# A minibinder for molybdopterin adenylyltransferase, mutation by mutation

The surface this binder covers on bacterial molybdopterin adenylyltransferase consists of an alanine-rich helix, the strand beside it and nearby loops bearing acidic side chains. The 69-residue minibinder lies against it with its second and third helices. The structures and binding effects described here may be plausible, but all are computed and none is measured.

Target sequence: MTPASPAACPATAITVSDRSSDGRREDESGRLLVEALRTHGYDVEAPVVVPDGVESVAGAIRAAVALGHRLVVTTGGTGMGPRDLTPEATKAVITRENPGLAELLRHEGARHTPYAAASRGVVGVVDWPAEQGVGGTLVVNLPGRPAAVKENMDVLGPLLGHLIDQVAGGDH

Starting binder sequence: SKDERFLRRALRDPDLAEFFKYVLYIIRIKAKALGGGRTPKAQRYKREAIQKFLRYFRAMLRKKARARQ

This is the structural model for those sequences.
């Protein structure tokens, strides 16, 4: 067994919440997300906390992509409220969608509550422009509820290594 | 430098304001984790991160210019 990978895979956690971005609410979901990503071996710092909306969320995802991060996971903004626009922001950035992974995560949520079916979260890939090199960034939307972050990461975490390897070696 | 002038012009574009804010934030939090801005590790990281960002940003501007034709 090798002692460790040569370098941990860089990832960005994004919390999407008007109240957390204004400091009115503790960012428990973002804290749990970073903890889960670190447990799975990713190189991730404190969450980027952004208000709900297309521009803020897309800007944060693009920032992670521009810095060559291979994984972006968001929490929040996936419901049916008028400010819940994380899926729309994500679709504006990704180049390819993976609806099957999004359905897997909704199925996991449904084991805990039928309201998981109302989540509009997406999963997709940003294929990097040629100037960035070969590969891309996997982007995953999670619900904002702290328990859902843990539940979804328990399912997603074991899959991430293989998925990221595919995206990194992608045929374009 | 040309990169500095390029960035200053781009920073005036309101469509890019959120993007730049988050790029700088991500760089700052990682540099701090690497021991602060003066350590050799943090300085290497910042240089490499800025170069990655500039490559991506130039590609984005070229894509934007083509869309206006």
């Amino acid at each position: 067994m090798t002692p460790a990978s040569p370098a941990a895979c860089p990832a960005t956690a994004i919390t999407v919440s008007d109240r957390s971005s204004d400091g009115r609410r503790e960012d428990e979901s973002g804290r749990l997300l970073v903890e889960a990503l670190r447990t799975h071996g990713y190189d991730v710092e404190a969450p980027v906390v952004v208000p709900d909306g297309v521009e803020s969320v897309a800007g944060a995802i693009r920032a992670a992509v521009a810095l060559g991060h291979r994984l972006v996971v968001t929490t929040g903004g996936t419901g049916m409220g008028p400010r819940d626009l994380t899926p729309e922001a994500t679709k504006a950035v990704i180049t390819r969608e993976n609806p099957g992974l999004a359905e897997l995560l909704r199925h996991e949520g449904a084991r805990h509550t039928p309201y998981a079916a109302a989540s509009r979260g997406v999963v997709g890939v940003v294929d990097w422009p040629a100037e960035q090199g070969v590969g891309g960034t996997l982007v995953v939307n999670l619900p904002g509820r702290p328990a859902a972050v843990k539940e979804n990461m328990d399912v997603l975490g074991p899959l991430l290594g293989h998925l990221i390897d595919q995206v990194a070696g992608g045929d374009h | 430098s040309k990169d500095e002038r390029f960035l200053r012009r781009a920073l005036r574009d309101p469509d890019l304001a959120e993007f730049f804010k988050y790029v700088l934030y991500i760089i700052r939090i990682k540099a701090k984790a690497l021991g602060g801005g003066r350590t050799p590790k943090a300085q290497r990281y910042k240089r490499e991160a800025i170069q990655k960002f500039l490559r991506y940003f130039r590609a984005m501007l070229r894509k934007k210019a083509r869309a206006r034709q």

Each mutant is made from the working design, meaning the best so far, and is compared with it. Residues belong to the binder unless they are identified as the target's.

1. What happens with E to G at position 18, F to H at position 19 and K to E at position 30? The mutant is predicted to bind far more weakly. All three mutations lie in helix 2. G18 loses target S56, while H19 hydrogen-bonds to target R62 but leaves target A63 and A66. K30's salt bridges to target D43 and E45 disappear. A glutamate is probably repelled by those acids, though its share of the loss is unknown.

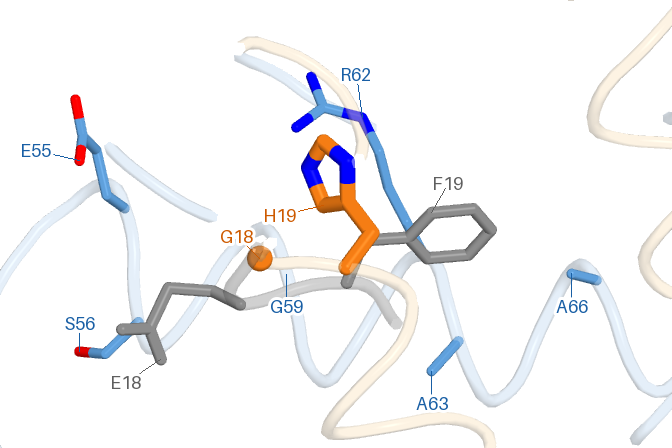
F to H at position 19 and E to G at position 18 near target S56, R62 and A63, with old side chains gray, new ones orange and target residues blue. In every panel, a dashed line is a polar contact in that particular model; the text goes by what most predictions agree on, which may be fewer bonds.

2. How do I to M at position 29 and R to K at position 62 fare? Predicted binding is about the same, so the starting design stays. In helix 2, M29 only grazes target E45, where isoleucine nestles. In helix 3, K62 gives up arginine's salt bridge to target E131. A new hydrogen bond from Y25 to the backbone of target P47 may compensate.

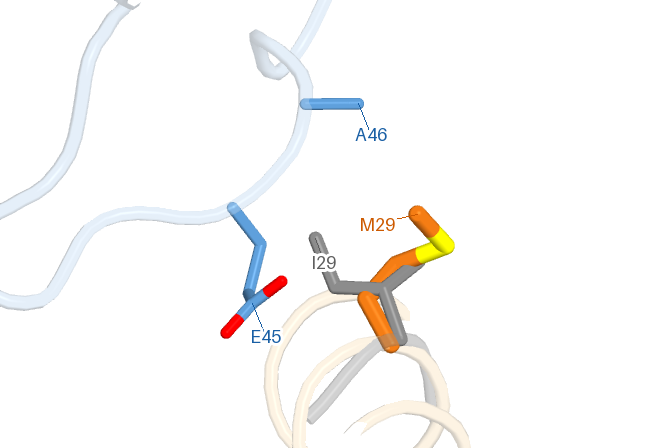
I to M at position 29, beside target E45 and A46.

3. What about I to V at position 29 with Y to G at position 56? The calculation strongly disfavors the pair. In the working design, Y56 reaches from helix 3 to target V65, A66, P129 and Q132. Glycine removes the ring and tends to loosen helices, making it the likelier cause. The mutant cannot be reliably placed on the target, however, so its contacts are unknown.

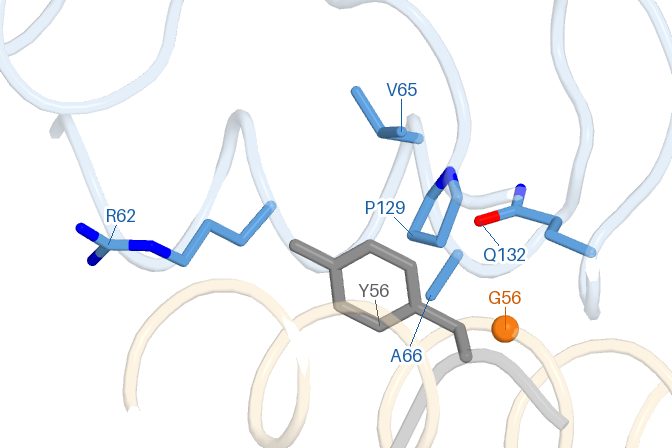
Y to G at position 56, with target V65, A66, P129 and Q132.

4. Do I to F at position 26 and K to L at position 52 make a difference? Hardly any shows in silico. F26, in helix 2, keeps isoleucine's contacts with target V48, A63 and L67 and adds target T12 and A64. L52, in helix 3, settles against target L67 and Q132, where lysine makes little contact. There seems to be room for a ring at 26, but neither mutation is kept.

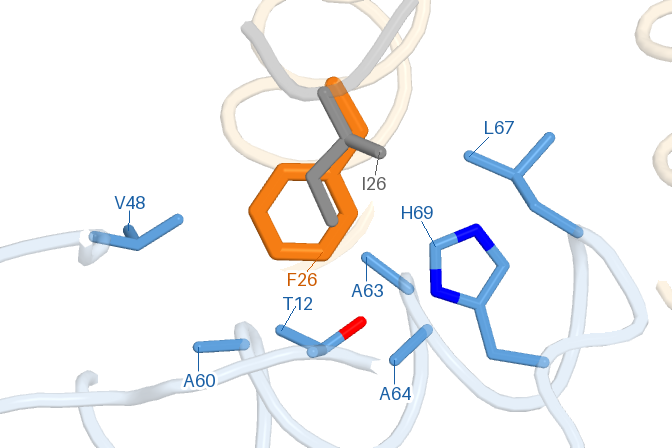
I to F at position 26, among target T12, V48, A63, A64 and L67.

5. What does V to W at position 23 do? It is expected to hurt binding. Tryptophan rests on target A63 and L67, just as valine does, while A59 in helix 3 loses target E131. The large ring finds no new partner and may instead disturb how the helices sit.

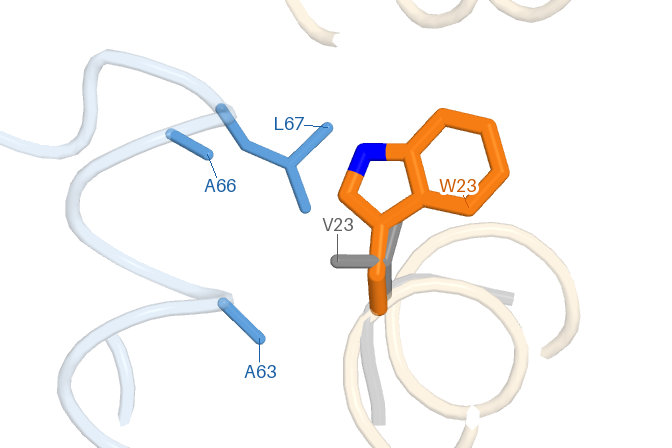
V to W at position 23, facing target A63, A66 and L67.

6. What comes of R to E at position 28, K to Y at position 30 and K to R at position 52? This mutant underperforms in silico. Position 28 has no lasting target contact either way, and R52 leans on target L67. Y30 hydrogen-bonds to the backbone of target A11 and D43, but the salt bridges to target D43 and E45 are gone. Neutral hydrogen bonds may be a poor substitute for charge pairing here.

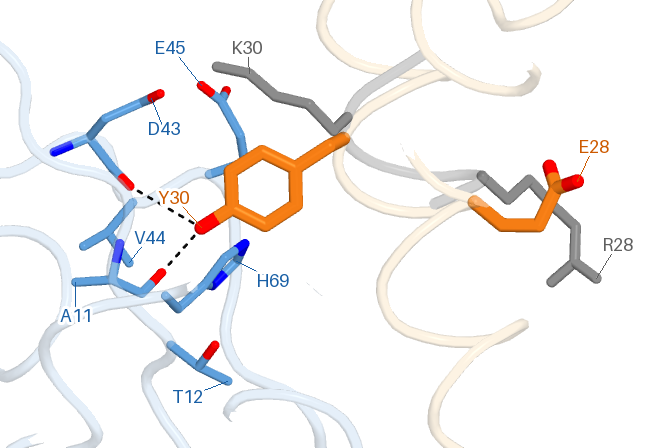
K to Y at position 30 and R to E at position 28, with target A11, D43, E45 and H69.

7. How does the binder take Y to S at position 22, K to T at position 52 and R to N at position 55? The calculation finds little difference, and the working design stays. Y22 spreads from helix 2 across target V48, V50, S56, G59 and A60, of which serine keeps only A60. N55 largely withdraws from target E131. T52 against target L67 and a hydrogen bond from Y25 to the backbone of target P47 might offset these losses.

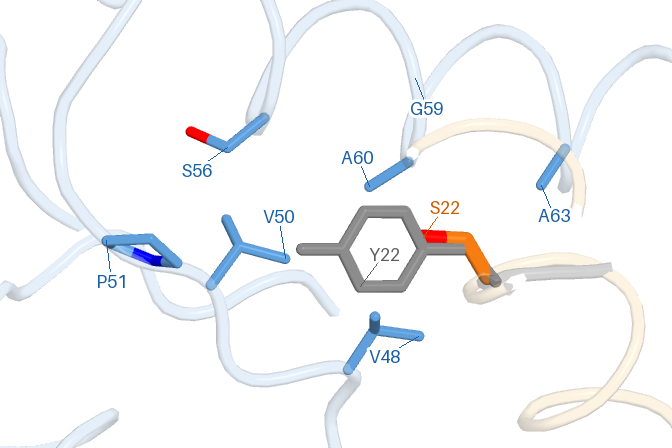
Y to S at position 22, over target V48, V50, S56, G59 and A60.

8. What is the effect of I to W at position 27? Weaker binding is predicted. Isoleucine in this helix 2 position touches target L67, whereas tryptophan finds no stable partner on the target, and Y56 loses target Q132. As at position 23, the ring may be too bulky to sit well.

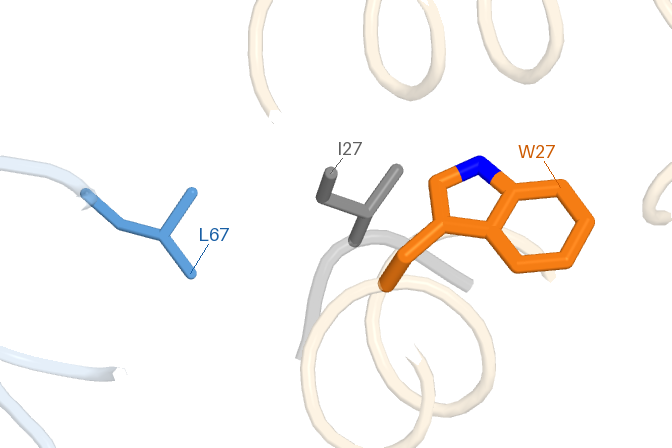
I to W at position 27, near target L67.

9. Where do Y to E at position 25, K to F at position 30 and Q to R at position 43 lead? The mutant is heavily disfavored by the calculation. E25 loses tyrosine's contact with target V48, and position 43, in helix 3, stays off the interface. The binder shifts, leaving F30 on target V48, G59 and A60, away from lysine's acidic partners. Losing those salt bridges may let helix 2 slide.

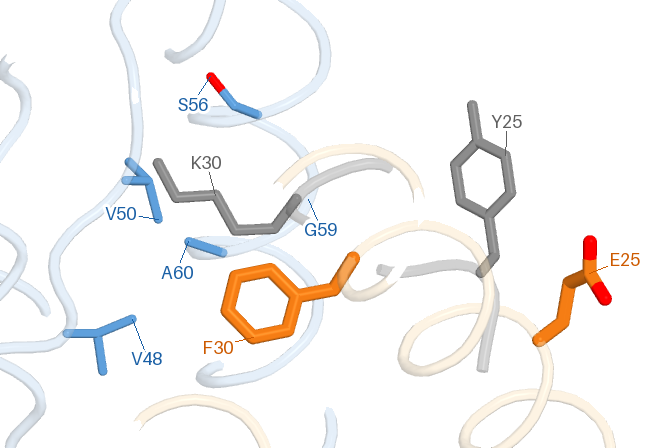
K to F at position 30 and Y to E at position 25, with the old binder laid onto the new pose near target V48, G59 and A60.

10. What follows from E to Y at position 18, K to Y at position 30 and Y to L at position 56? They are expected to hurt a great deal. Y18 adds target E55 to its neighbors, and Y30 again trades salt bridges for backbone hydrogen bonds. L56 keeps target A66 and Q132 but loses target V65 and P129, and the binder's R62 no longer pairs with target E131. Both ends of the interface appear to loosen.

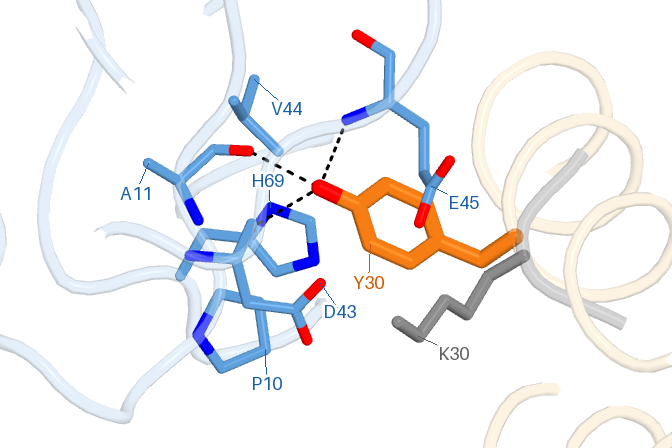
K to Y at position 30, beside target P10, A11, D43, E45 and H69.

11. How about A to R at position 17, Y to V at position 25 and G to P at position 37? This mutant is predicted to bind more tightly and becomes the working design. Neither R17 in helix 2 nor P37 in the following loop engages the target, and V25 touches target V48 less than tyrosine does. A33 gains target E45, but the contacts explain little. Proline could be stiffening the loop.

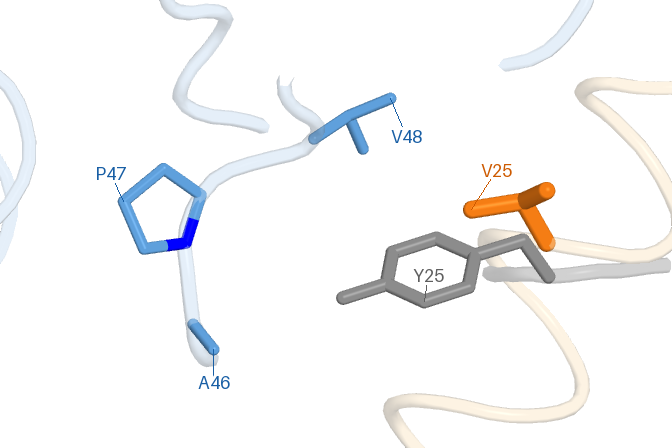
Y to V at position 25, next to target A46, P47 and V48.

12. What happens with Y to I at position 22 alone? It underperforms badly in silico. Isoleucine touches target G59, A60 and A63 but misses target V48, V50 and S56, and E18 loses target E55 and S56. Since the smaller serine is tolerated in mutant 7, lost reach is unlikely to be the whole explanation. A branched side chain may fit awkwardly against the target helix.

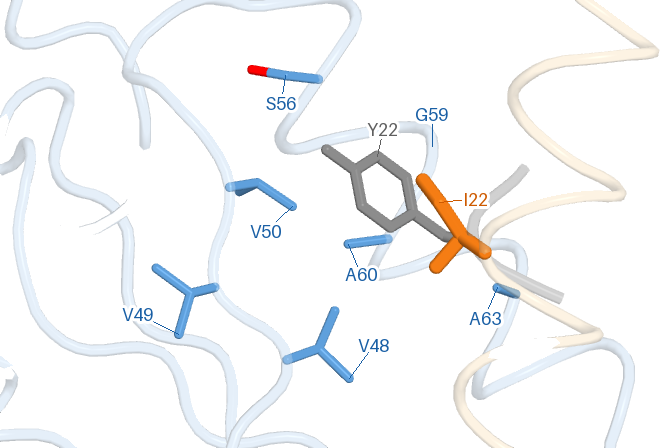
Y to I at position 22, with target V48, V50, S56, G59, A60 and A63.

13. Does F to A at position 57 matter? The calculation favors it, and it is carried forward. Neither side chain at this helix 3 position has a lasting target contact. Elsewhere, M60 meets target R62, while V23 and I27 lose target L67 and A33 loses target E45. The benefit is presumably indirect, perhaps a change in how the binder's helices settle together.

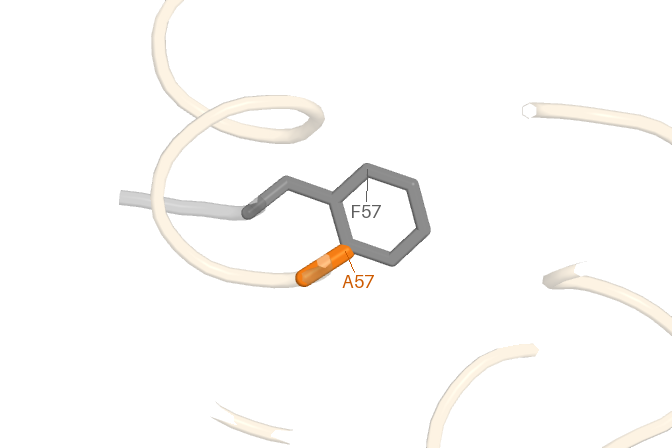
F to A at position 57, with no target residue close enough to draw.

14. What do F to A at position 19 and A to G at position 33 bring? The mutant outperforms the working design in silico and replaces it. A19 keeps target R62 but gives up target A63 and A66, and G33 loses a faint touch on target E45. Meanwhile D15 forms a salt bridge with target R62, and E18 reaches target G59. Removing the ring may let this end of helix 2 move closer, though neither mutation is tested alone.

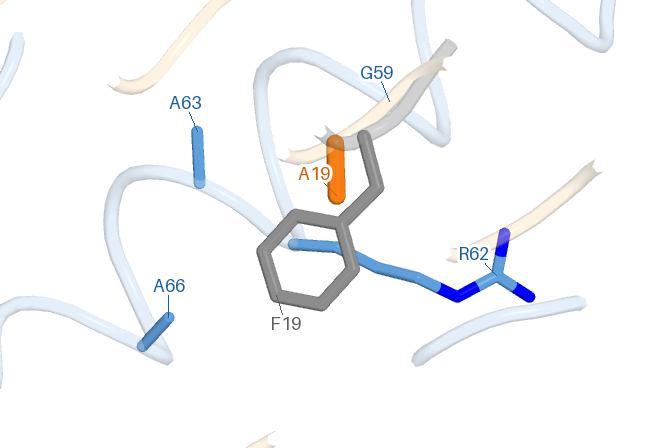
F to A at position 19, facing target G59, R62, A63 and A66.

15. How does D to E at position 15 compare? It comes out about level in the calculation, so D15 stays. The longer glutamate preserves both the packing and the salt bridge with target R62, suggesting that either acid can serve.

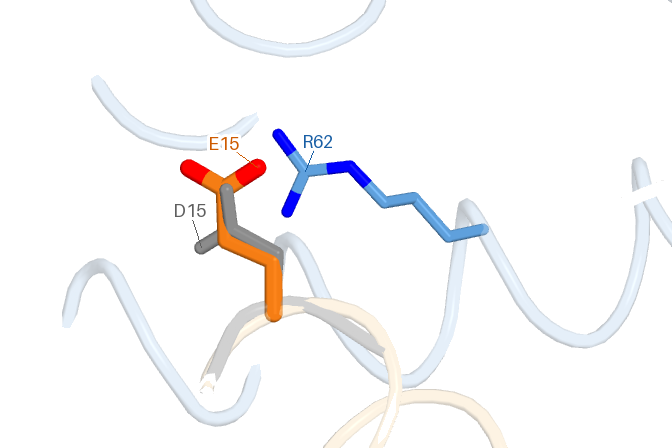
D to E at position 15, beside target R62.

16. What results from I to G at position 26, K to R at position 30 and F to V at position 53? Binding is predicted to weaken. R30 keeps the salt bridges to target D43 and E45, and V53 in helix 3 makes closer contact with target A66. G26, however, abandons target V48, A63 and L67. That uncovered nonpolar patch, along with glycine's flexibility in mid-helix, is the likeliest cause.

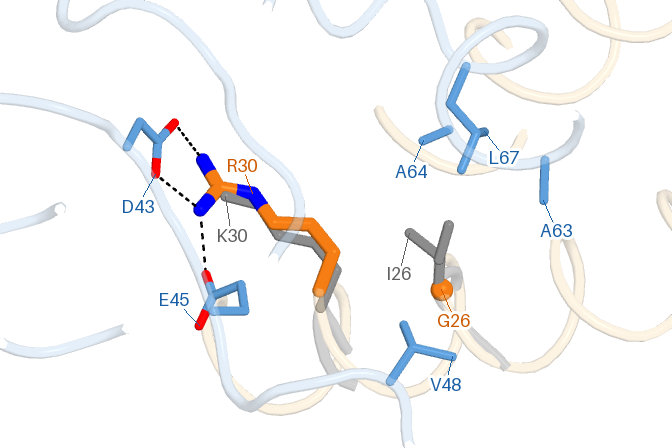
K to R at position 30 and I to G at position 26, with target D43, E45, V48, A63 and L67.

17. What does E to Y at position 18 do by itself? It is expected neither to help nor to hurt, and is not kept. Tyrosine retains target E55 and S56 but loses target G59, while Y22 slips off target V48. This suggests that mutant 10 suffers mainly from its other mutations, although the working design has changed in between.

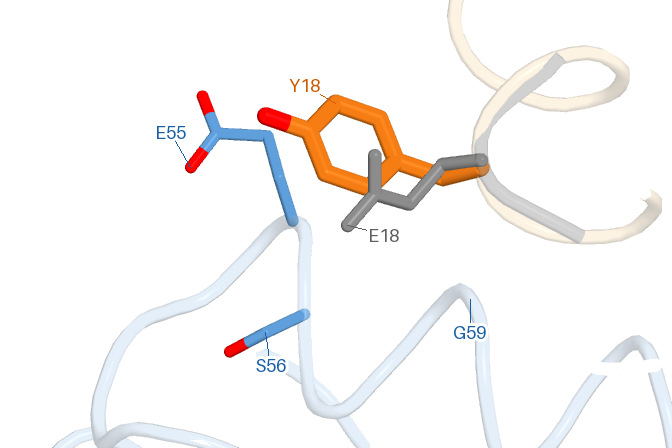
E to Y at position 18, near target E55, S56 and G59.

18. How do E to A at position 18 and K to R at position 52 perform? Predicted binding scarcely moves, and the working design stands. A18 only brushes target E55 and G59, while R52 rests on target L67 as lysine does. Glutamate's contacts here seem to contribute little.

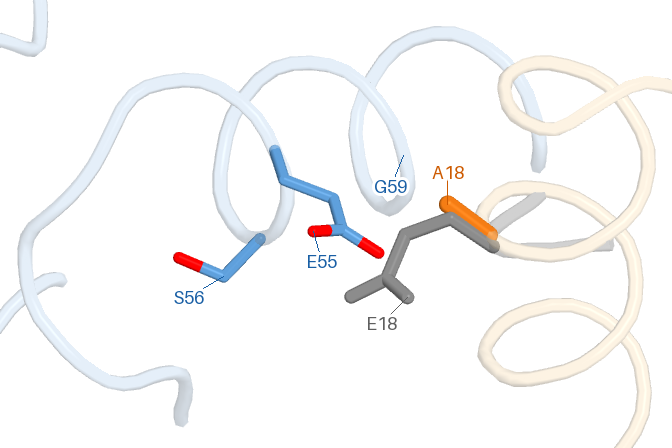
E to A at position 18, with target E55, S56 and G59.

The best design overall is mutant 14, which is predicted to bind far more tightly than the start and has a confidently modelled interface. It carries A to R at position 17, F to A at position 19, Y to V at position 25, A to G at position 33, G to P at position 37 and F to A at position 57.

Final binder sequence: SKDERFLRRALRDPDLREAFKYVLVIIRIKAKGLGGPRTPKAQRYKREAIQKFLRYARAMLRKKARARQ

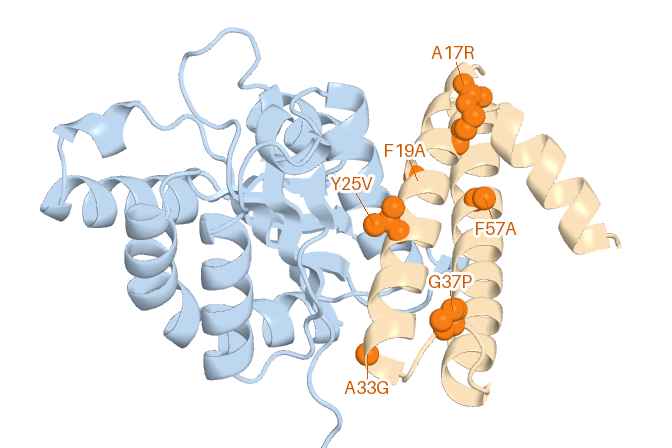
The whole final complex, with the target pale blue, the binder pale orange and side chains that differ from the start as orange spheres.

Against this target, the predictions favor a nonpolar center flanked by complementary charges. In the center, V23 and I26 cover target A63 and L67, and I26 also reaches target V48. Valine suits position 23, while 26 accepts isoleucine or phenylalanine. Y22 spans the target's strand and helix, though serine is tolerated there alongside other mutations. From helix 3, Y56 covers target V65 and A66, and both mutants that replace it fare far worse, each with other mutations present.

Around that center, the predictions favor a positive side chain at position 30, facing target D43 and E45. Every mutant lacking that charge underperforms, although none isolates it. Either acid at position 15 pairs with target R62. The salt bridge from the binder's R62 to target E131 seems less important, and positions 18 and 52 accept varied side chains.

The calculation disfavors tryptophan at 23 or 27 and isoleucine at 22, and probably also glycine at 26 and glycine or leucine at 56. Extra bulk is no dependable route to tighter predicted binding: each favored mutant replaces an aromatic residue, at 25, 57 or 19, with a smaller one, although only alanine at 57 is predicted to help in a test on its own.